Sequence edits in a minibinder against bacterial adenylyl-sulfate kinase

Target, adenylyl-sulfate kinase: MTQESRGCTIWLTGLSGAGKSTISTHLVPLLKERGCKVEVLDGDIVRTNLSKGLGFSKEDRDTNIRRIGFVCHLLTRNGVFVIAAAISPYRSVREENRRLIKDFVEVYVKASLETCIERDVKGLYKKALAGEIKSFTGVSDPYEPPENPELICDTEHESPAESAQKIIRKLEELGYIMKDSREFHNAEGSNQRDGKAAAQMPNLVDRIKG

Starting binder: MKKELTDKEFFELIEEFLENILQFILKNRPNMTKEHRKELKKKIKKFNKKSDVYLKLDDDDTLYVYFDPEYYEEEE

In silico complex, binder last:
Amino acid sequence: MTQESRGCTIWLTGLSGAGKSTISTHLVPLLKERGCKVEVLDGDIVRTNLSKGLGFSKEDRDTNIRRIGFVCHLLTRNGVFVIAAAISPYRSVREENRRLIKDFVEVYVKASLETCIERDVKGLYKKALAGEIKSFTGVSDPYEPPENPELICDTEHESPAESAQKIIRKLEELGYIMKDSREFHNAEGSNQRDGKAAAQMPNLVDRIKG
Amino acid sequence: MKKELTDKEFFELIEEFLENILQFILKNRPNMTKEHRKELKKKIKKFNKKSDVYLKLDDDDTLYVYFDPEYYEEEE
């Protein structure tokens, strides 16, 4: 009963084009297979007014992220696994949301700016580099990587399906979902503590240091 | 120029979202009927006429909430 009543915010942060929405697409069915109620919030912060060249202040971006966090908070306390996919460039407001939501799993969706520019999924980097978008995270405006995320998904070296599976394993490790005993690759799936204590250094700590 | 919400307007929008859309989804999932989907899409369309929050229901009945609709609707 506690597993079915417990929600969680899965906060995907990273540059535009890093793979946040794609990972979300792969993650949704995995959570649904585990019986989770799932909703997705996607809030990329790119505002374009090519005729005026208007930009976004840090305050305006932070306001938007706080609003997304508030919706996450409401969903999470109602037992929903909410996937929030937002650039969310500033650490301080991500940490505010972490404190508000409490059941908060931060995932750094990592890809170099060069890779994101090459991917250019929506053509936004091309416009930003040409000066058609005046305020664009990673180009004219900063992105602050998380210092202590629960998980790093390096999308240059893993597929979206692999990244989604990593998120599932982290949720199992943290106790938000039950381990899937049907998969032999998850040896000792019923004993999370023994696997953690016996086998490895904390993966999250190693990724943060690397 | 997009109309920006005040905090009061944002909280009113979120209360409407919870009362009219989220509770409808939670009550009727996982097995929404075709008529449930039609009704939900009408609720979503009405909600989406408001400022910069955009709701989209995908083929597997997952609700997507976009806080900057220029990213995914107007660039096609």

All complexes were modelled, so the contacts and binding outcomes are predictions rather than measurements.

1. The first candidate carried the binder edit Y71K and was predicted to bind about as well as the starting design. Neither tyrosine nor lysine at this position in helix 3 gave a reliable placement on the target. The starting design remained the template, the best design so far, on which each candidate was built.

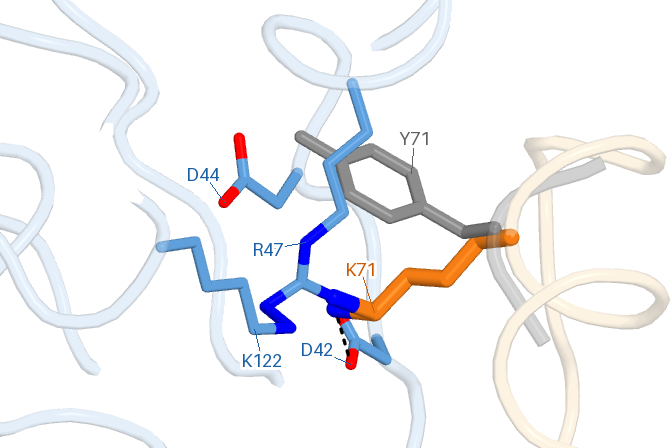
Y71K, with the old side chain in gray, the new one in orange, and target Asp42, Asp44, Arg47 and Lys122 in blue. In every panel, a dashed line is a polar contact in that particular model; the text goes by what most predictions agree on, which may be fewer bonds.

2. L22R, in helix 1, gave a poorer predicted binder. A hydrophobic side chain became a charged one, but with neither design docked convincingly, contacts could not explain the decline.

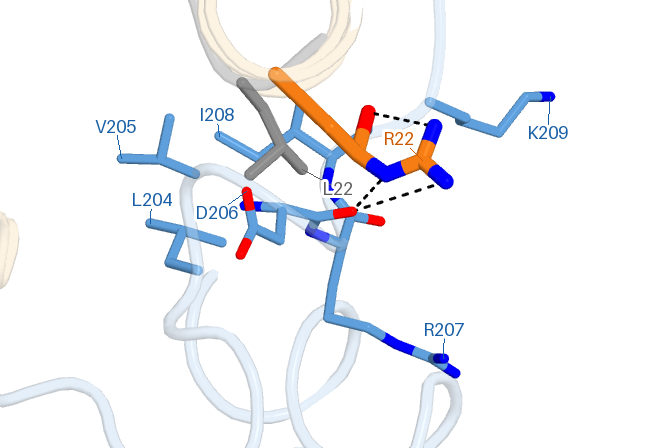
L22R, shown with target residues Leu204 through Lys209.

3. T6D left predicted binding about the same. It added a negative charge to the loop before helix 1, and the binder's placement stayed uncertain.

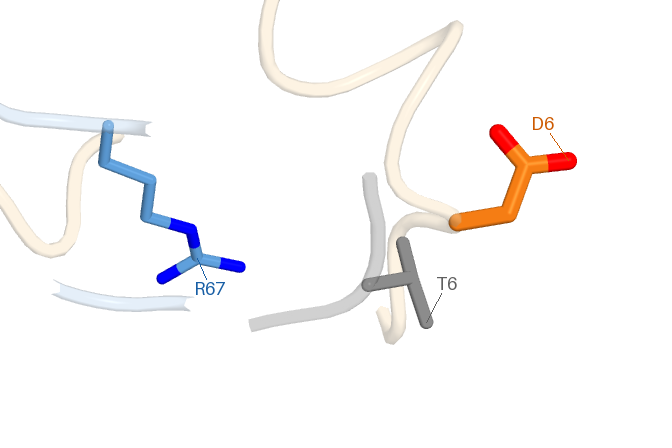
T6D, shown with target Arg67.

4. Pairing D60Y, in a loop, with E70L, in helix 3, made little difference to predicted binding. Trading two acidic side chains for more hydrophobic ones still produced no trustworthy pose.

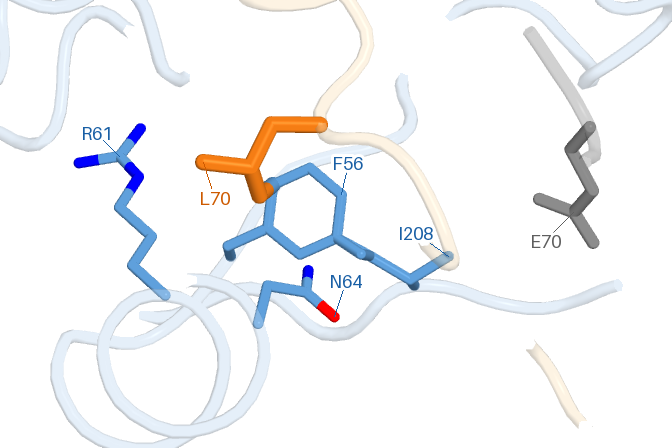
E70L, with target Phe56, Arg61, Asn64 and Ile208.

5. The candidate combining V65I, in strand 2, with Y71K was predicted to bind better and became the template. A well-defined pose appeared. Binder Ile65 formed backbone hydrogen bonds with target Val40 and Asp42, as paired strands do, and rested against Leu41. Binder Lys71 formed a salt bridge with target Asp42. Since Y71K alone had changed little, V65I made the difference in this background, perhaps because its extra carbon improved packing beside the paired strands.

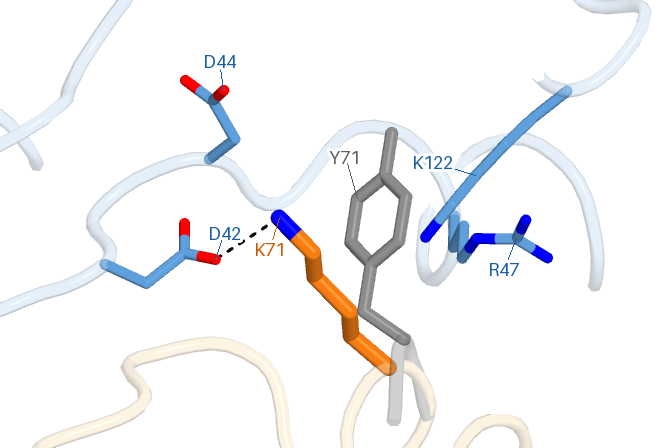
Y71K, with target Asp42, Asp44, Arg47 and Lys122.

6. With F67T, in the loop after strand 2, the binder was predicted to bind far more weakly. Its Phe67 had nestled among target Leu41, Arg67, Ile68 and Val71 while bonding backbone to backbone with Asp42. The candidate could not be placed reliably, probably because small, polar threonine could not fill that largely hydrophobic site.

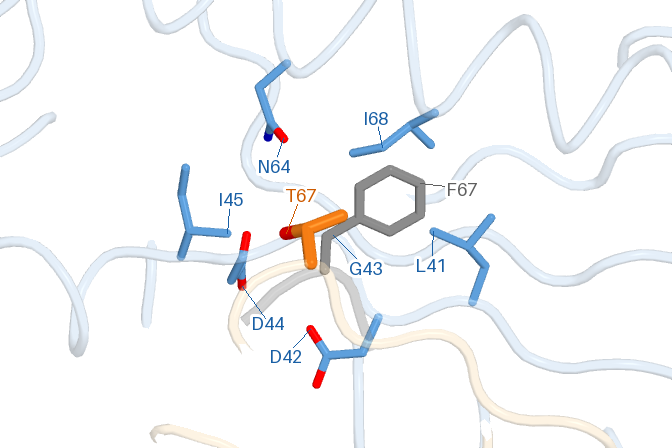
F67T, with target Leu41 through Ile45, Asn64 and Ile68.

7. F67Y yielded a poorer predicted binder. Keeping the aromatic ring cost less than switching to threonine, yet the pose again became uncertain. The added hydroxyl may have been too bulky or too polar for the site beside target Leu41 and Ile68.

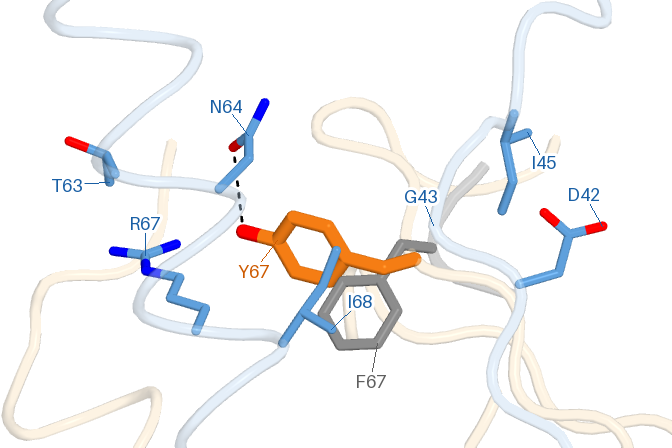
F67Y, with target residues including Asp42, Asn64, Arg67 and Ile68.

8. The candidate with F10V, in helix 1, was predicted to bind much worse. Binder Phe10 had lain against target Arg67, and with valine no dependable pose remained. Arginine offers a long, partly flat surface that suits a ring, and valine was probably too short to cover it.

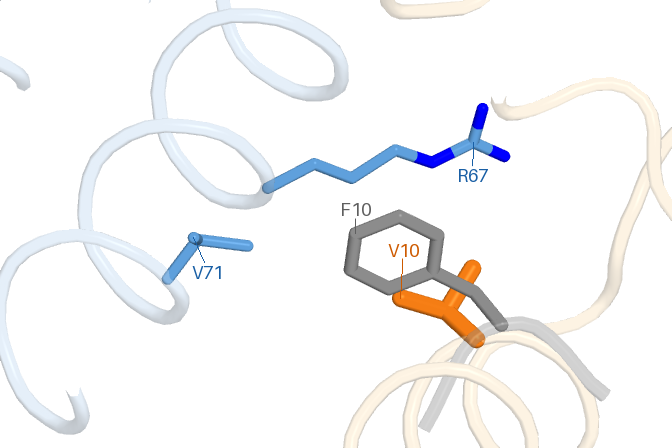
F10V, with target Arg67 and Val71.

9. Together, L5Q in the opening loop and N20D in helix 1 made a poorer predicted binder, with an uncertain pose. The backbone of binder Leu5 had hydrogen-bonded to target Arg67, whereas binder Asn20 had no consistent partner. Glutamine keeps the same backbone, so these contacts did not explain the loss, and neither edit was tested alone.

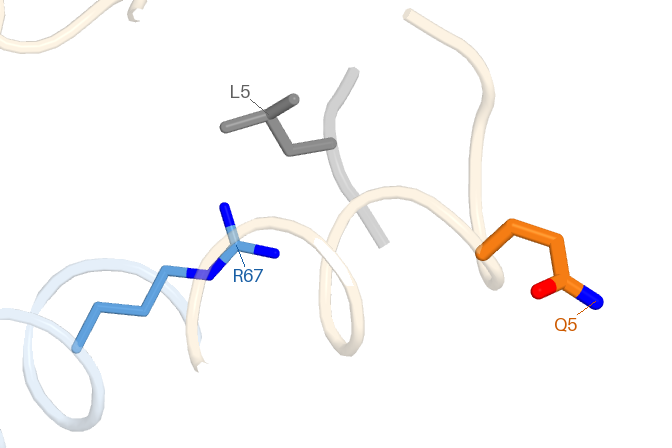
L5Q, with target Arg67.

10. Carrying T62E and I65V, both in strand 2, the next candidate was predicted to bind far more weakly. Binder Thr62 had hydrogen-bonded to target Lys32, and binder Ile65 had touched target Leu41. The defined pose vanished, in keeping with the earlier valine designs, although the glutamate may also have contributed.

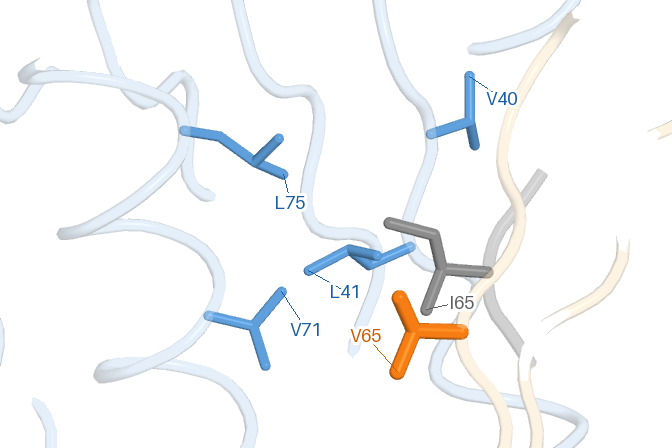
I65V, with target Val40, Leu41, Val71 and Leu75.

11. L18E, in helix 1, produced a far better predicted binder, which became the template. Leucine had made no lasting contact, but binder Glu18 lay against target Leu74, formed a salt bridge with Arg77 and hydrogen-bonded to Asn78. Glutamate apparently suited this boundary between hydrophobic and polar surface, offering carbons to one and a carboxylate to the other. Meanwhile, contact with target Val71 passed from binder Phe67 to Phe10.

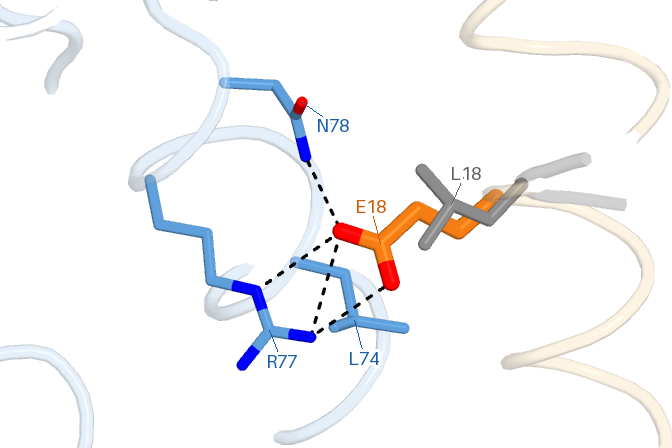
L18E, with target Leu74, Arg77 and Asn78.

12. The F67P candidate was predicted to bind far worse. Proline still touched target Leu41, Gly43 and Ile68, but lost phenylalanine's contact with Arg67 and its backbone bond with Asp42. Neighbouring binder Asp68 also lost its hydrogen bond to the backbone of target Val46. Proline lacks an amide hydrogen and restricts the chain's shape, which plausibly compounded the loss of the aromatic ring.

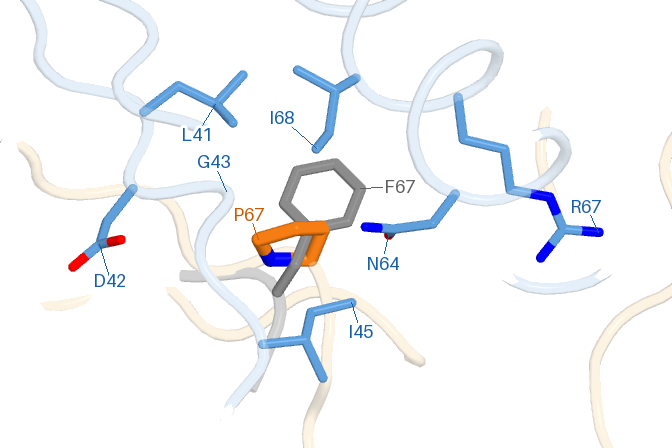
F67P, with target residues including Leu41, Asp42, Gly43, Arg67 and Ile68.

13. With I25L, in helix 1, the binder was predicted to bind more tightly, and the edit joined the template. Isoleucine had no regular partner, and leucine only grazed target Glu39, but binder Leu26 gained contact with target Val80. The benefit may therefore have been indirect: leucine generally fits helices better than isoleucine and could have helped seat its neighbour.

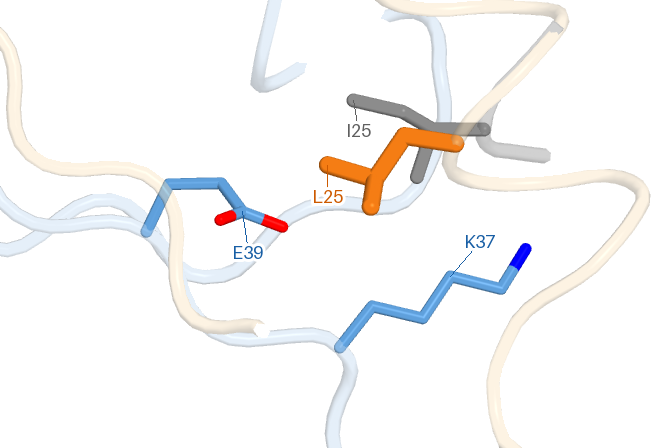
I25L, with target Lys37 and Glu39.

14. M1W, at the binder's amino terminus, left predicted binding essentially unchanged. Tryptophan, like methionine, merely brushed target Lys52, so the extra bulk found no new partner.

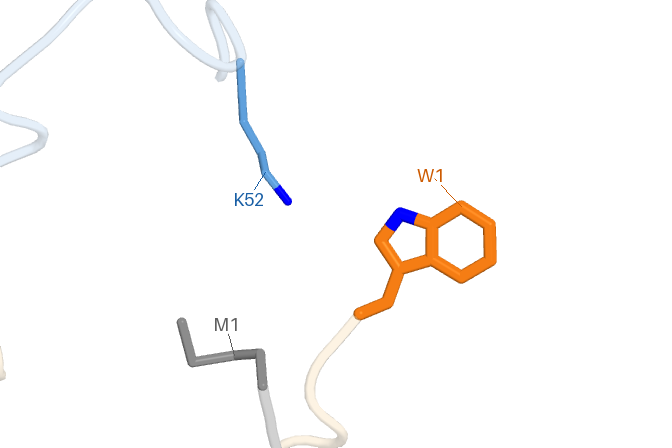
M1W, with target Lys52.

15. T6D, now on the updated template, gave a comparable predicted binder and was not kept. Threonine and aspartate both hydrogen-bonded to target Arg67 through the binder's backbone, which probably explained why the side chain mattered little.

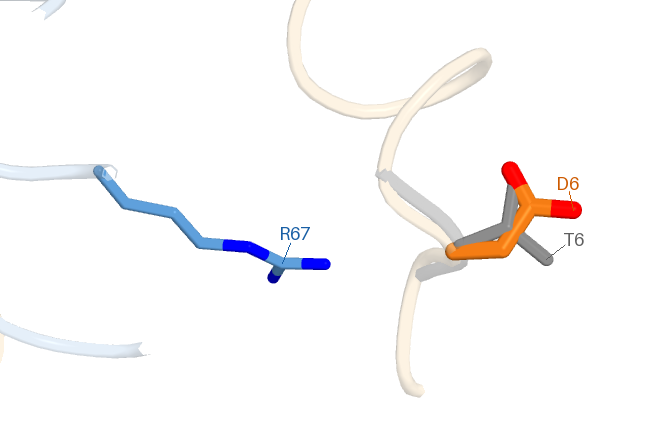
T6D, with target Arg67.

16. The M1S candidate was predicted to bind about as well as the template. Serine gave up methionine's faint contact with target Lys52. With large and small replacements both tolerated, this position seemed to contribute little.

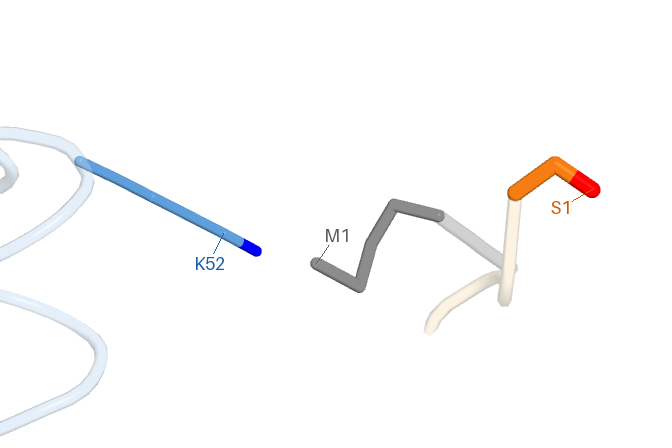
M1S, with target Lys52.

17. Combining T6S with E18F made a much poorer predicted binder. Binder Ser6 kept the backbone bond to target Arg67. Binder Phe18, however, only skimmed target Leu74 and Asn78, losing glutamate's salt bridge to Arg77 and hydrogen bond to Asn78. Binder Phe10 also lost contact with target Val71. These changes pointed to E18F as the likelier cause, though it was not tested alone.

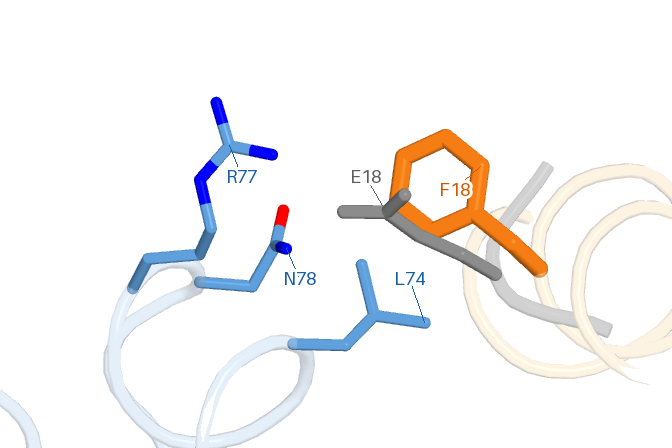
E18F, with target Leu74, Arg77 and Asn78.

18. With K71Y, which restored the starting residue, the binder was predicted to bind more weakly. Its Lys71 had formed a salt bridge with target Asp42, despite the nearby positive charge of target Lys122, whereas tyrosine held no steady contact. Lysine had made little difference in the first candidate, so its value apparently depended on the rest of the interface being in place.

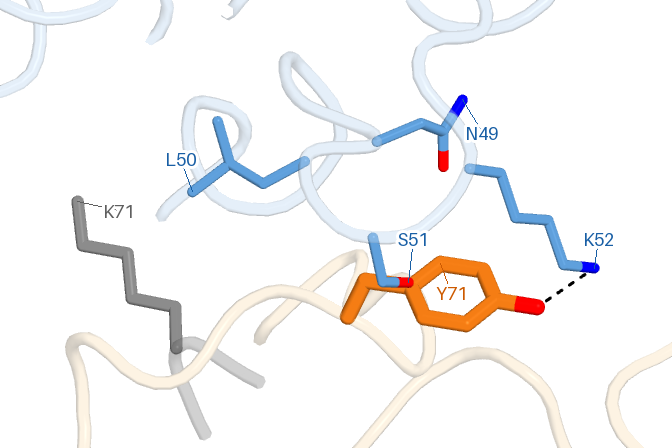
K71Y, with target Asn49, Leu50, Ser51 and Lys52.

The best design overall was candidate 13, carrying L18E, I25L, V65I and Y71K. It had a confidently modelled interface and was predicted to bind far better than the starting design.

Final binder: MKKELTDKEFFELIEEFEENILQFLLKNRPNMTKEHRKELKKKIKKFNKKSDVYLKLDDDDTLYIYFDPEKYEEEE

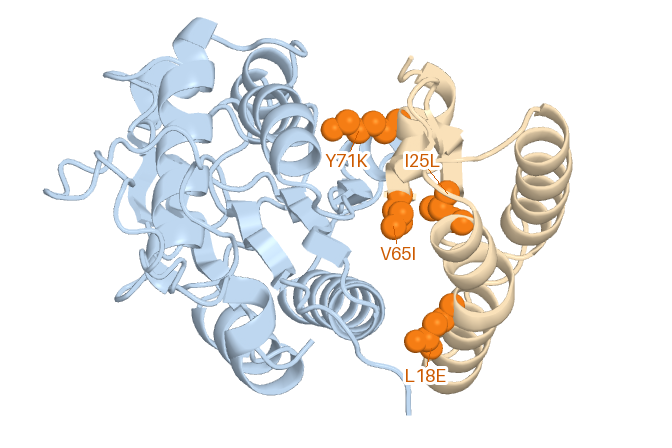
The final complex, with the target in pale blue, the binder in pale orange, and side chains that differ from the start as orange spheres.

The predictions favored a binder that paired a strand with the target and laid a helix alongside. Binder Leu63, Ile65 and Phe67 supplied backbone bonds to target Val40 and Asp42. Isoleucine was preferred to valine at position 65, and position 67 called for phenylalanine over tyrosine and especially over threonine or proline. Beyond these, charged side chains met polar partners: binder Asp68 bonded to the backbone of target Val46 through Thr48, while binder Lys71 and Glu74 formed salt bridges with target Asp42 and Arg47, respectively.

Along helix 1, binder Phe10, Phe11, Ile14, Phe17, Leu22 and Leu26 covered a largely hydrophobic surface that included target Phe70, Val71, Leu74, Leu75 and Val80, although most of these binder positions were never varied. The predictions favored a large ring at position 10, leucine at 22 and 25, and glutamate at 18, facing target Arg77 and Asn78. They argued against shrinking binder Phe10 or Phe67, putting arginine at 22, or exchanging the salt-bridging residues at 18 and 71 for aromatic ones, while positions 1 and 6 tolerated the single edits tried.